The target is the copper-sensing transcriptional repressor CsoR from the Terrabacteria group.

Target sequence: MLADHKSVKRKLNIIKGQIEGLINMVDEDRYCIEISDQVLAAIGLLKSVNKEVINAHLEGCVVKALNSSNEDEIKAKIDEISTTLNKLLK

Starting nanobody, numbered sequentially along the chain: QVQLVESGGGLVRTGGSLRLSCAASGSDYGYYLFKWYRQAPGLQREWIATIAEGVPISYASSVEGRFTGSRENEETVYLYLNNLEPEDTAVYYCEVFDAESKRFYWGQGTQVTVSS

Predicted complex (target, then binder):
Amino acid sequence: MLADHKSVKRKLNIIKGQIEGLINMVDEDRYCIEISDQVLAAIGLLKSVNKEVINAHLEGCVVKALNSSNEDEIKAKIDEISTTLNKLLK
Amino acid sequence: QVQLVESGGGLVRTGGSLRLSCAASGSDYGYYLFKWYRQAPGLQREWIATIAEGVPISYASSVEGRFTGSRENEETVYLYLNNLEPEDTAVYYCEVFDAESKRFYWGQGTQVTVSS
């Protein structure tokens, strides 16, 4: 993984705390909108993690493609970029 | 030790505007779920807005179109109050979720008074 490991883990630990907080809120029978707000906050951070991981991968593919003199390697990196973009657009 | 401070309240005439701030500190992780509430004299606290990273800001119908939330960073959010009416007179509170302690924290609130 080309993304910064400490940054990715920091966000994942925050999300873990949000999930644990959600379990507590369910046990306390909290108002459904409060639970929904917390769920959406966790989803937002998960999307941020995915964006960080994929952006680092795309940057790596672009750099390798630009610095390669091997036509097969360039094509392989372009194909990886295309596949990755399709995942982000869904 | 989570510390949360609301500010920016004051006295304003009907139709006026204010900017409220909520500053939270005490966590190495920062904060990603903020909510604004208000409490008018003799009434229960009313939810106003929810500000969470990666999702659109949501508002209570009573303030939608007049109030606008924003997030500056992991520690600070704002609430812009526009076209204020006497019914908006209340103490405004910020609530934050701390993922480290898994608890919600409230500030002392900031008074908004709207005069005719």
């Amino acid at each position: 993984m080309l993304a910064d490991h400490k940054s990715v883990k920091r966000k994942l630990n925050i999300i873990k705390g949000q999930i644990e907080g959600l379990i507590n809120m369910v046990d306390e029978d909290r108002y459904c909108i409060e639970i929904s707000d917390q769920v959406l906050a966790a989803i937002g951070l998960l999307k941020s993690v995915n964006k960080e991981v994929i952006n680092a991968h795309l940057e790596g593919c672009v750099v390798k493609a630009l610095n390669s003199s091997n036509e097969d390697e360039i094509k392989a990196k372009i194909d990886e970029i295309s596949t990755t973009l399709n995942k982000l657009l869904k | 030790q989570v510390q949360l401070v609301e500010s920016g309240g004051g006295l304003v005439r009907t139709g006026g505007s204010l900017r409220l701030s909520c500053a939270a500190s005490g966590s190495d992780y920062g904060y990603y779920l903020f909510k604004w509430y208000r409490q008018a004299p003799g009434l229960q606290r009313e939810w106003i807005a929810t500000i969470a990273e990666g999702v659109p800001i949501s508002y209570a119908s009573s303030v939608e179109g007049r109030f606008t939330g924003s997030r500056e960073n992991e520690e600070t959010v704002y609430l812009y109050l526009n076209n204020l009416e006497p019914e908006d007179t209340a103490v405004y509170y910020c609530e934050v979720f701390d993922a480290e302690s898994k608890r919600f924290y409230w500030g002392q609130g900031t008074q908004v008074t709207v005069s005719s």

All structures and binding changes here come from a model's predictions of each complex, not from measurement.

The first mutant combines p.Thr50Tyr in CDR2 with p.Phe104Asp in CDR3. Thr50 hydrogen-bonds to the target's Asp37, and Phe104 rests against its Met25. The mutant ranks worse than the starting design and has no reliable pose. Tyrosine may be too long for the threonine's place, and aspartate is a poor partner for methionine, but either swap could be responsible.

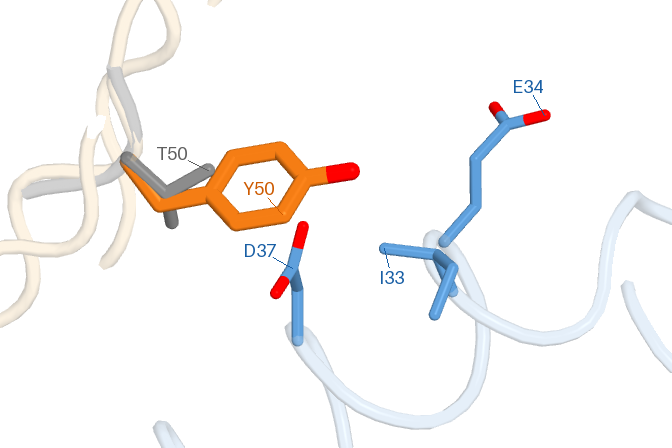
The p.Thr50Tyr swap laid onto the earlier pose near target Ile33, Glu34 and Asp37, with the old side chain gray, the new one orange and target residues blue. Here and below, any dashes link polar atoms that lie close in one sampled model; a bond that most other predictions lack is treated as absent in the text.

Next, p.Gly30Ser in CDR1 accompanies p.Phe97Arg in CDR3. Gly30 only grazes the target's Arg10, whereas Phe97 covers its Gly17, Gln18, Gly21 and Gln38. This pair underperforms in silico, and the model cannot place it with confidence. Glycines leave an exposed patch of helix that suits a flat ring, and a flexible, charged arginine probably covers it poorly.

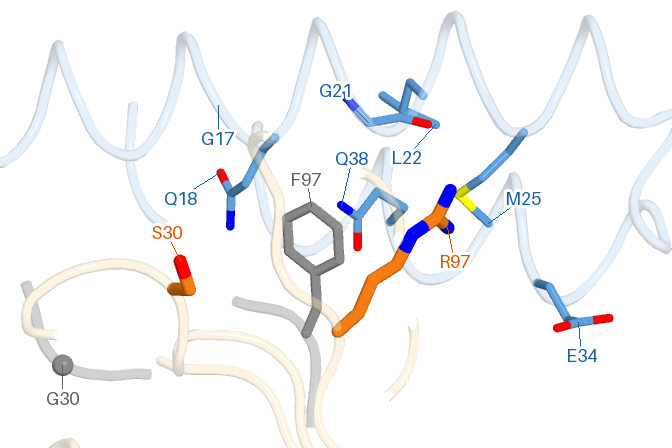
The p.Phe97Arg and p.Gly30Ser swaps laid onto the earlier pose near target Gly17, Gln18, Gly21 and Gln38.

Another mutant joins p.Phe97Leu, over that same patch, to p.Tyr29Phe in CDR1, where the tyrosine touches target Ile14 and makes a backbone hydrogen bond with Arg10. It ranks about level with the start, which remains the working design. Phe29 meets target Asn13 and Ile14, while Leu97 reaches only Gln18 and Gly21. The binder's Lys35 also trades its salt bridge to Asp37 for one to Glu34, so gains and losses may cancel.

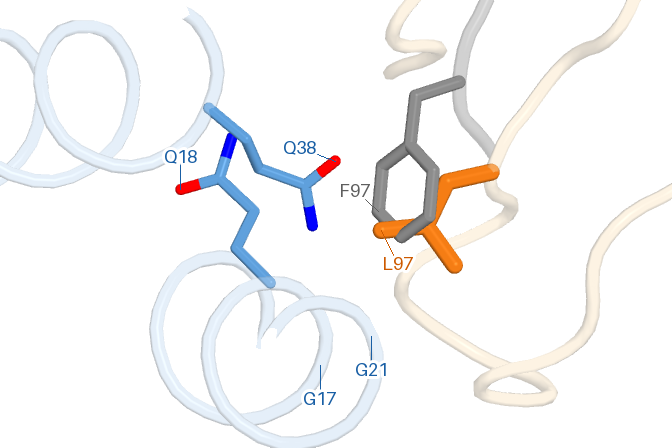
The p.Phe97Leu swap with target Gly17, Gln18, Gly21 and Gln38.

In CDR1, p.Asp28Glu lengthens a residue that brushes target Arg10, and p.Tyr32Leu replaces a ring lying on Ile14 and Leu45. Predicted binding is essentially unchanged, and neither swap is kept. Glu28 still hardly reaches Arg10, while Leu32 keeps Leu45 and exchanges Ile14 for Gln18. An aliphatic side chain seems an adequate substitute here.

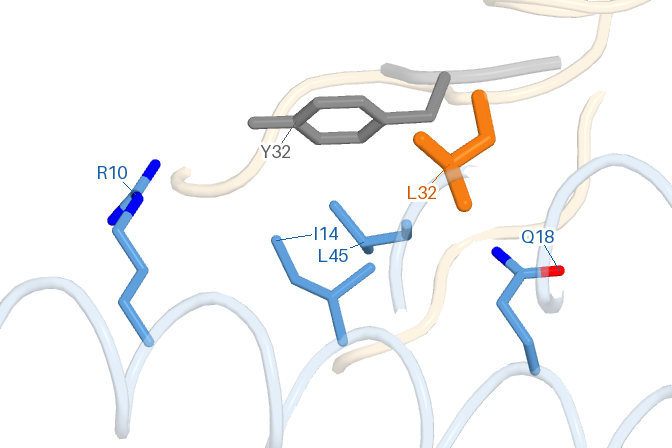
The p.Tyr32Leu swap with target Arg10, Ile14, Gln18 and Leu45.

The swaps p.Ala52Trp and p.Phe104Ile alter the CDR2 alanine touching target Ala41 and the ring on Met25. The result is inferior by the score, with no trustworthy pose. Two alanines in contact suggest little room for tryptophan, though losing the phenylalanine could matter as much.

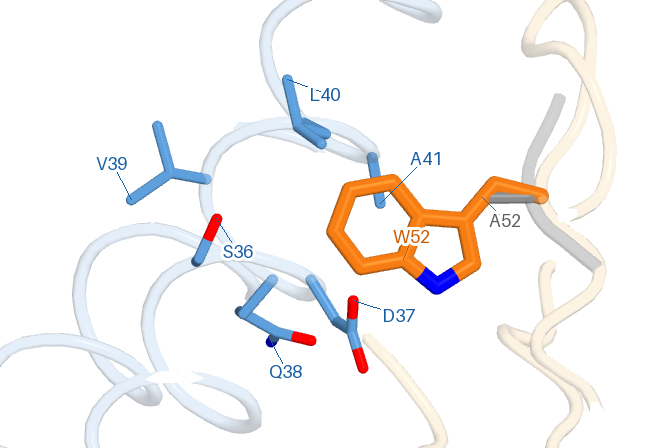
The p.Ala52Trp swap laid onto the earlier pose near target Asp37, Leu40 and Ala41.

The same contacts with Ala41 and Met25 are tested by p.Ala52Leu and p.Phe104Thr. This mutant is predicted to bind more weakly and also lacks a dependable pose. Both mutants enlarge residue 52 and remove the ring at 104, so crowding cannot be separated from lost packing.

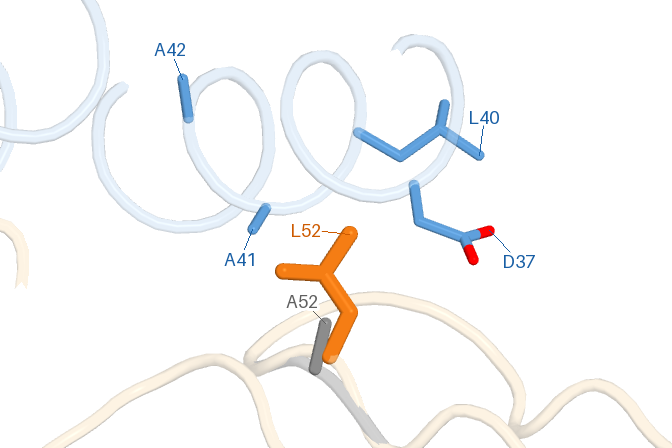
The p.Ala52Leu swap laid onto the earlier pose near target Asp37, Leu40, Ala41 and Ala42.

Back in CDR1, p.Tyr29Ala removes the ring beside target Arg10 and Ile14, and p.Leu33Ile reshapes a side chain touching Gln38 and Ala41. The mutant ranks far better, and both swaps enter the working design. The pose shifts: Ala29 makes no lasting contact, Ile33 keeps Gln38, and the binder's Tyr31 takes over from Tyr32 on target Ile14 and Leu45. The binder's Lys35 moves off Asp37 and toward the target's Arg30. The gain plausibly comes from this reseating of the loop, which either swap might drive.

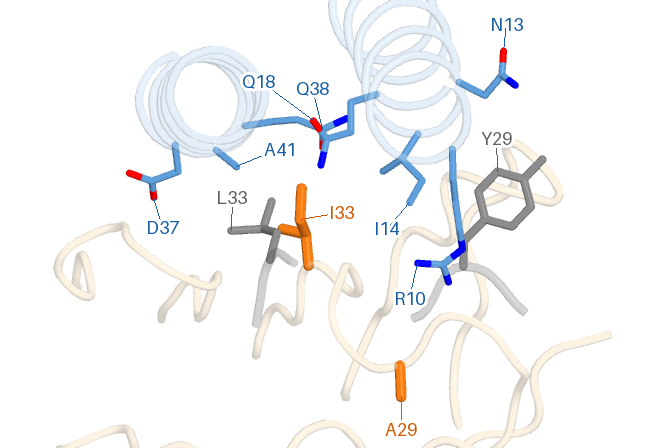
The p.Leu33Ile and p.Tyr29Ala swaps with target Arg10, Ile14, Gln38 and Ala41.

A single swap in CDR3, p.Glu95Leu, replaces a glutamate that forms a salt bridge with the target's Arg30. Predicted binding is much weaker, and no convincing pose emerges. Leucine cannot pair with arginine, and the acid may also be needed to offset the binder's Lys35, whose positive charge sits close to that same arginine.

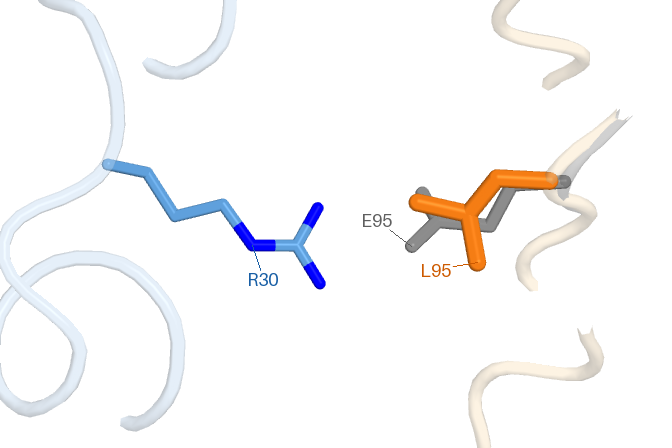
The p.Glu95Leu swap laid onto the earlier pose near target Arg30.

The following mutant restores leucine against target Gln38 with p.Ile33Leu and adds a hydroxyl to the ring over Gly17, Gln18 and Gly21 with p.Phe97Tyr. It underperforms badly in silico and has no settled pose. The shifted arrangement may depend on isoleucine's branching near the backbone, although this pair alone cannot show that.

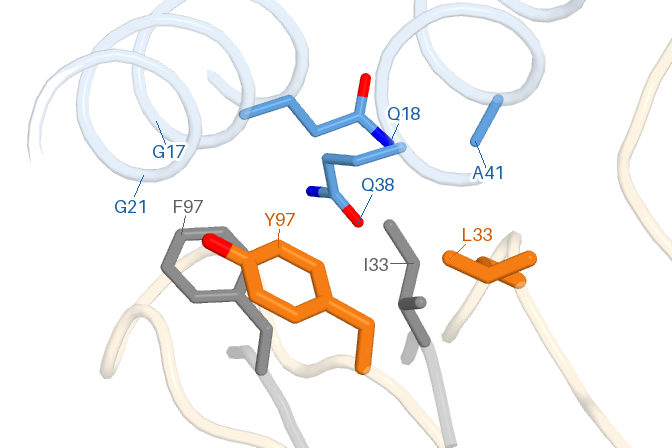
The p.Phe97Tyr and p.Ile33Leu swaps with target Gly17, Gln18, Gly21, Gln38 and Ala41.

With p.Lys35Arg, the change falls on a CDR1 lysine that now forms a salt bridge with target Glu34 and lies near the target's Arg30. The mutant is predicted to bind more tightly and becomes the working design. Arg35 hydrogen-bonds to the backbone of Glu34 and to Gln38. Its guanidinium group can donate bonds in several directions, which apparently outweighs the like charge that remains nearby.

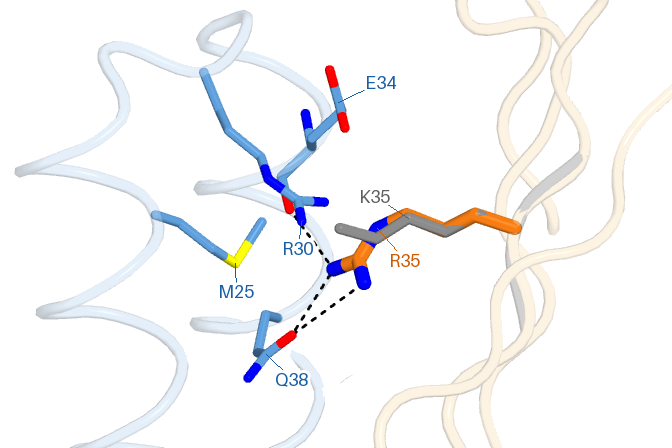
The p.Lys35Arg swap with target Met25, Arg30, Glu34 and Gln38.

Neither residue changed by p.Gly30Arg in CDR1 and p.Glu100Asp in CDR3 has a steady contact with the target. Together the swaps outperform the working design in silico, and both are carried forward. Asp100 forms a salt bridge with target Arg10, while the binder's new Arg30 finds no regular partner. The shorter acid may hold its charge in a better position, though an indirect effect of replacing the glycine is also possible.

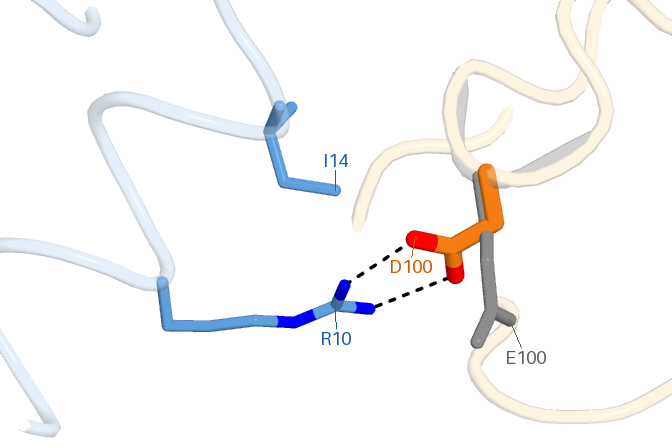
The p.Glu100Asp swap with target Arg10 and Ile14.

Now p.Phe97Leu is made alone, replacing the ring on target Gly17, Gln18 and Gly21. It ranks far worse. Leu97 touches only Gly21, and new contacts from the binder's Arg35 to Met25 and Glu34 do not compensate. Leucine was tolerated alongside p.Tyr29Phe in the starting design, so the need for a broad ring seems to depend on the pose and the surrounding residues.

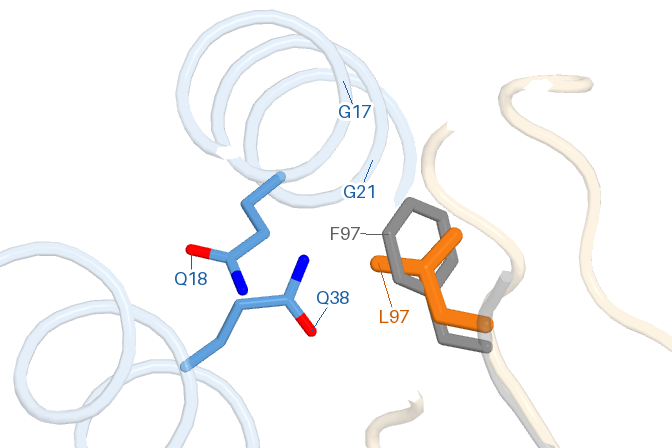
The p.Phe97Leu swap with target Gly17, Gln18, Gly21 and Gln38.

In CDR2, p.Thr50Met and p.Ser58Asn replace two hydroxyl-bearing residues that both hydrogen-bond to target Asp37. This mutant is far inferior by the score. The binder moves, bringing Met50 onto target Leu45 and Asn58 onto Ala41, and it loses contacts from Asp28 to Arg10, from its Tyr31 to Leu45 and from its Ile33 to Gln38. The two short hydrogen-bond donors probably hold it in register along the helix.

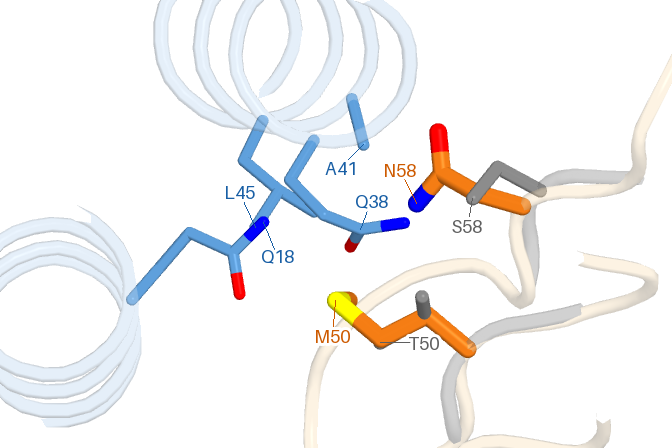
The p.Thr50Met and p.Ser58Asn swaps near target Gln18, Gln38, Ala41 and Leu45, with the old binder laid onto the new pose.

The pair p.Tyr31Gln and p.Glu95Asp changes the ring on target Ile14 and Leu45 and shortens the acid paired with the target's Arg30. The model predicts much weaker binding and gives no reliable pose. Glutamine offers less hydrophobic surface, and aspartate may fall short of the arginine; either could explain the drop.

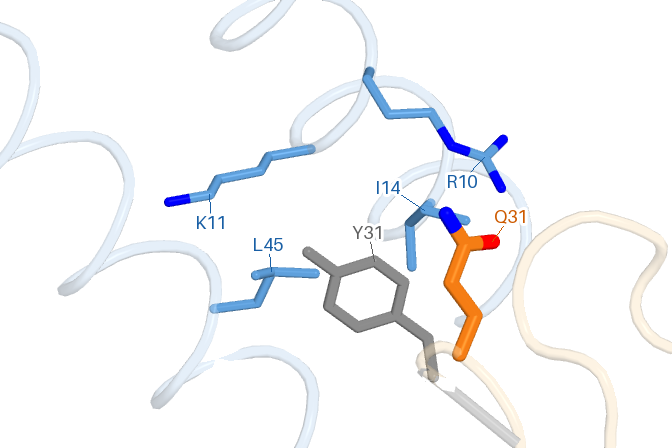
The p.Tyr31Gln swap laid onto the earlier pose near target Arg10, Lys11, Ile14 and Leu45.

Two CDR3 charges are addressed by p.Asp100Glu and p.Lys102Tyr. Asp100 pairs with target Arg10, while Lys102 lies along Gly17 and Glu20 and forms a salt bridge with the latter. The mutant ranks worse. Glu100 has no steady contact, and Tyr102 keeps the packing without the charge. Losing both salt bridges is the likely cost.

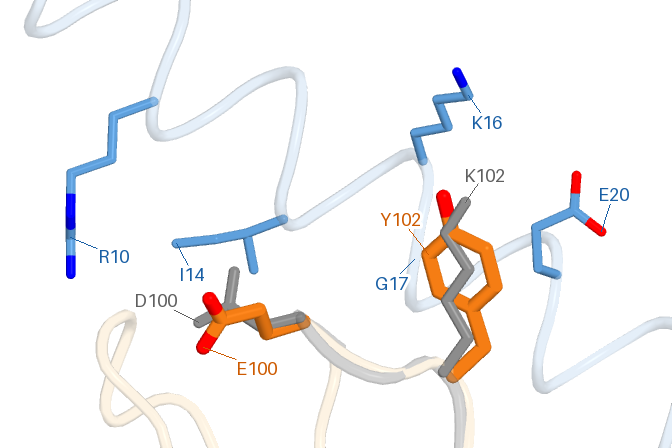
The p.Lys102Tyr and p.Asp100Glu swaps with target Arg10, Gly17 and Glu20.

In the next mutant, p.Tyr31Trp enlarges the ring on target Ile14 and Leu45, and p.Phe97Leu replaces the one over the glycine patch. It underperforms by a wide margin in silico, with no confident placement. Since Leu97 alone already carries a large penalty in this design, the result says little about tryptophan at 31.

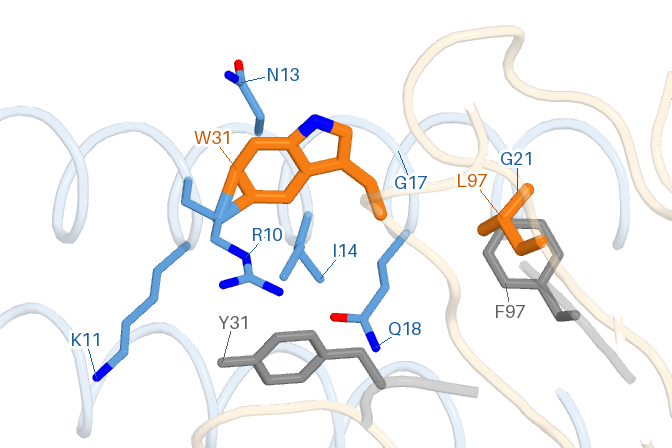
The p.Phe97Leu and p.Tyr31Trp swaps with target Ile14, Gly17, Gln18 and Gly21.

The swap p.Asp28Thr removes an acid that now pairs with target Arg10, while p.Phe97Trp puts a larger ring over Gly17, Gln18 and Gly21. The combination ranks far worse. Thr28 only skims Arg10 and Ile14, Trp97 keeps the glycines but loses Gln18, and the binder's Phe104 loses its contact with Gly21. The missing salt bridge, the added bulk or both may be responsible.

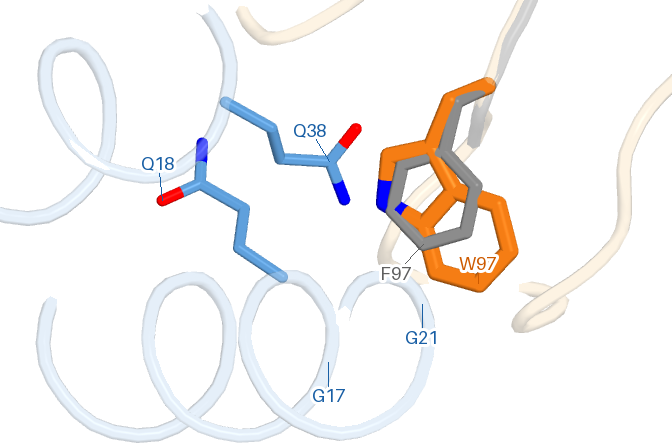
The p.Phe97Trp swap with target Gly17, Gln18, Gly21 and Gln38.

On its own, p.Phe97Tyr adds a hydroxyl to the ring covering Gly17, Gln18 and Gly21. It ranks about the same as the working design and is not adopted. Tyr97 rests on both glycines and hydrogen-bonds to the target backbone there, but the Gln18 contact and the salt bridge from the binder's Lys102 to Glu20 are lost, perhaps an even trade. This tolerance points toward p.Ile33Leu as the cause of the earlier pair's drop, although the working design has changed since then.

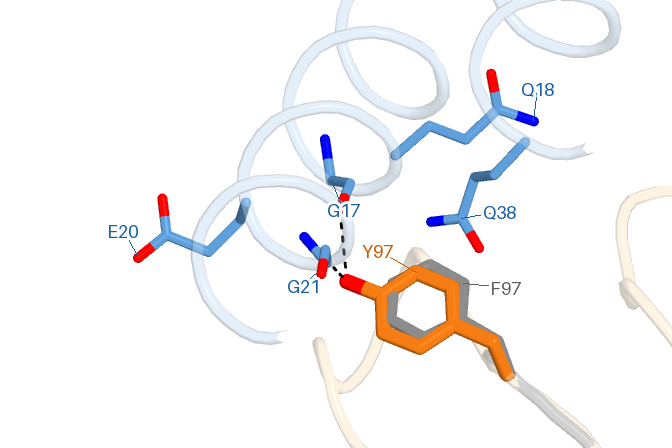
The p.Phe97Tyr swap with target Gly17, Gln18, Glu20, Gly21 and Gln38.

The best design overall carries p.Tyr29Ala, p.Gly30Arg, p.Leu33Ile, p.Lys35Arg and p.Glu100Asp. It ranks far better than the start, with moderate confidence in its predicted interface.

Final sequence: QVQLVESGGGLVRTGGSLRLSCAASGSDARYYIFRWYRQAPGLQREWIATIAEGVPISYASSVEGRFTGSRENEETVYLYLNNLEPEDTAVYYCEVFDADSKRFYWGQGTQVTVSS

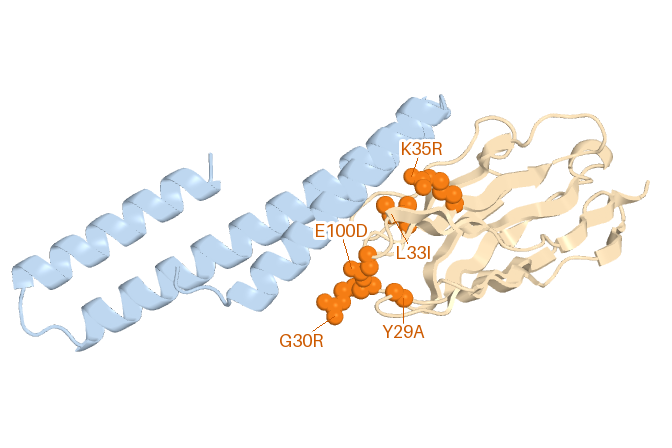
The whole final complex, with the target pale blue, the binder pale orange and side chains that differ from the start as orange spheres.

Against this largely helical face of CsoR, the predictions favor flat rings on exposed patches, surrounded by well-placed polar groups. Binder position 97 is best served by phenylalanine or tyrosine over target Gly17 and Gly21. The binder's Tyr31 covers Ile14 and Leu45, in a pose that arrives with alanine at 29 and isoleucine at 33, and its Phe104 lies on Met25. Among the polar contacts, the model prefers glutamate at 95 for the target's Arg30 and arginine at 35 for Glu34 and Gln38. Mostly on the evidence of paired swaps, it also favors aspartates at 28 and 100 for Arg10, lysine at 102 for Glu20, and small hydroxyl side chains at 50 and 58 for Asp37.

The predictions argue most directly against leucine at binder position 95 or, in the final pose, at 97. More tentatively, they discourage bulk at 50 or 52, leucine back at 33, and giving up the ring at 31 or 104 or the charge at 28 or 102.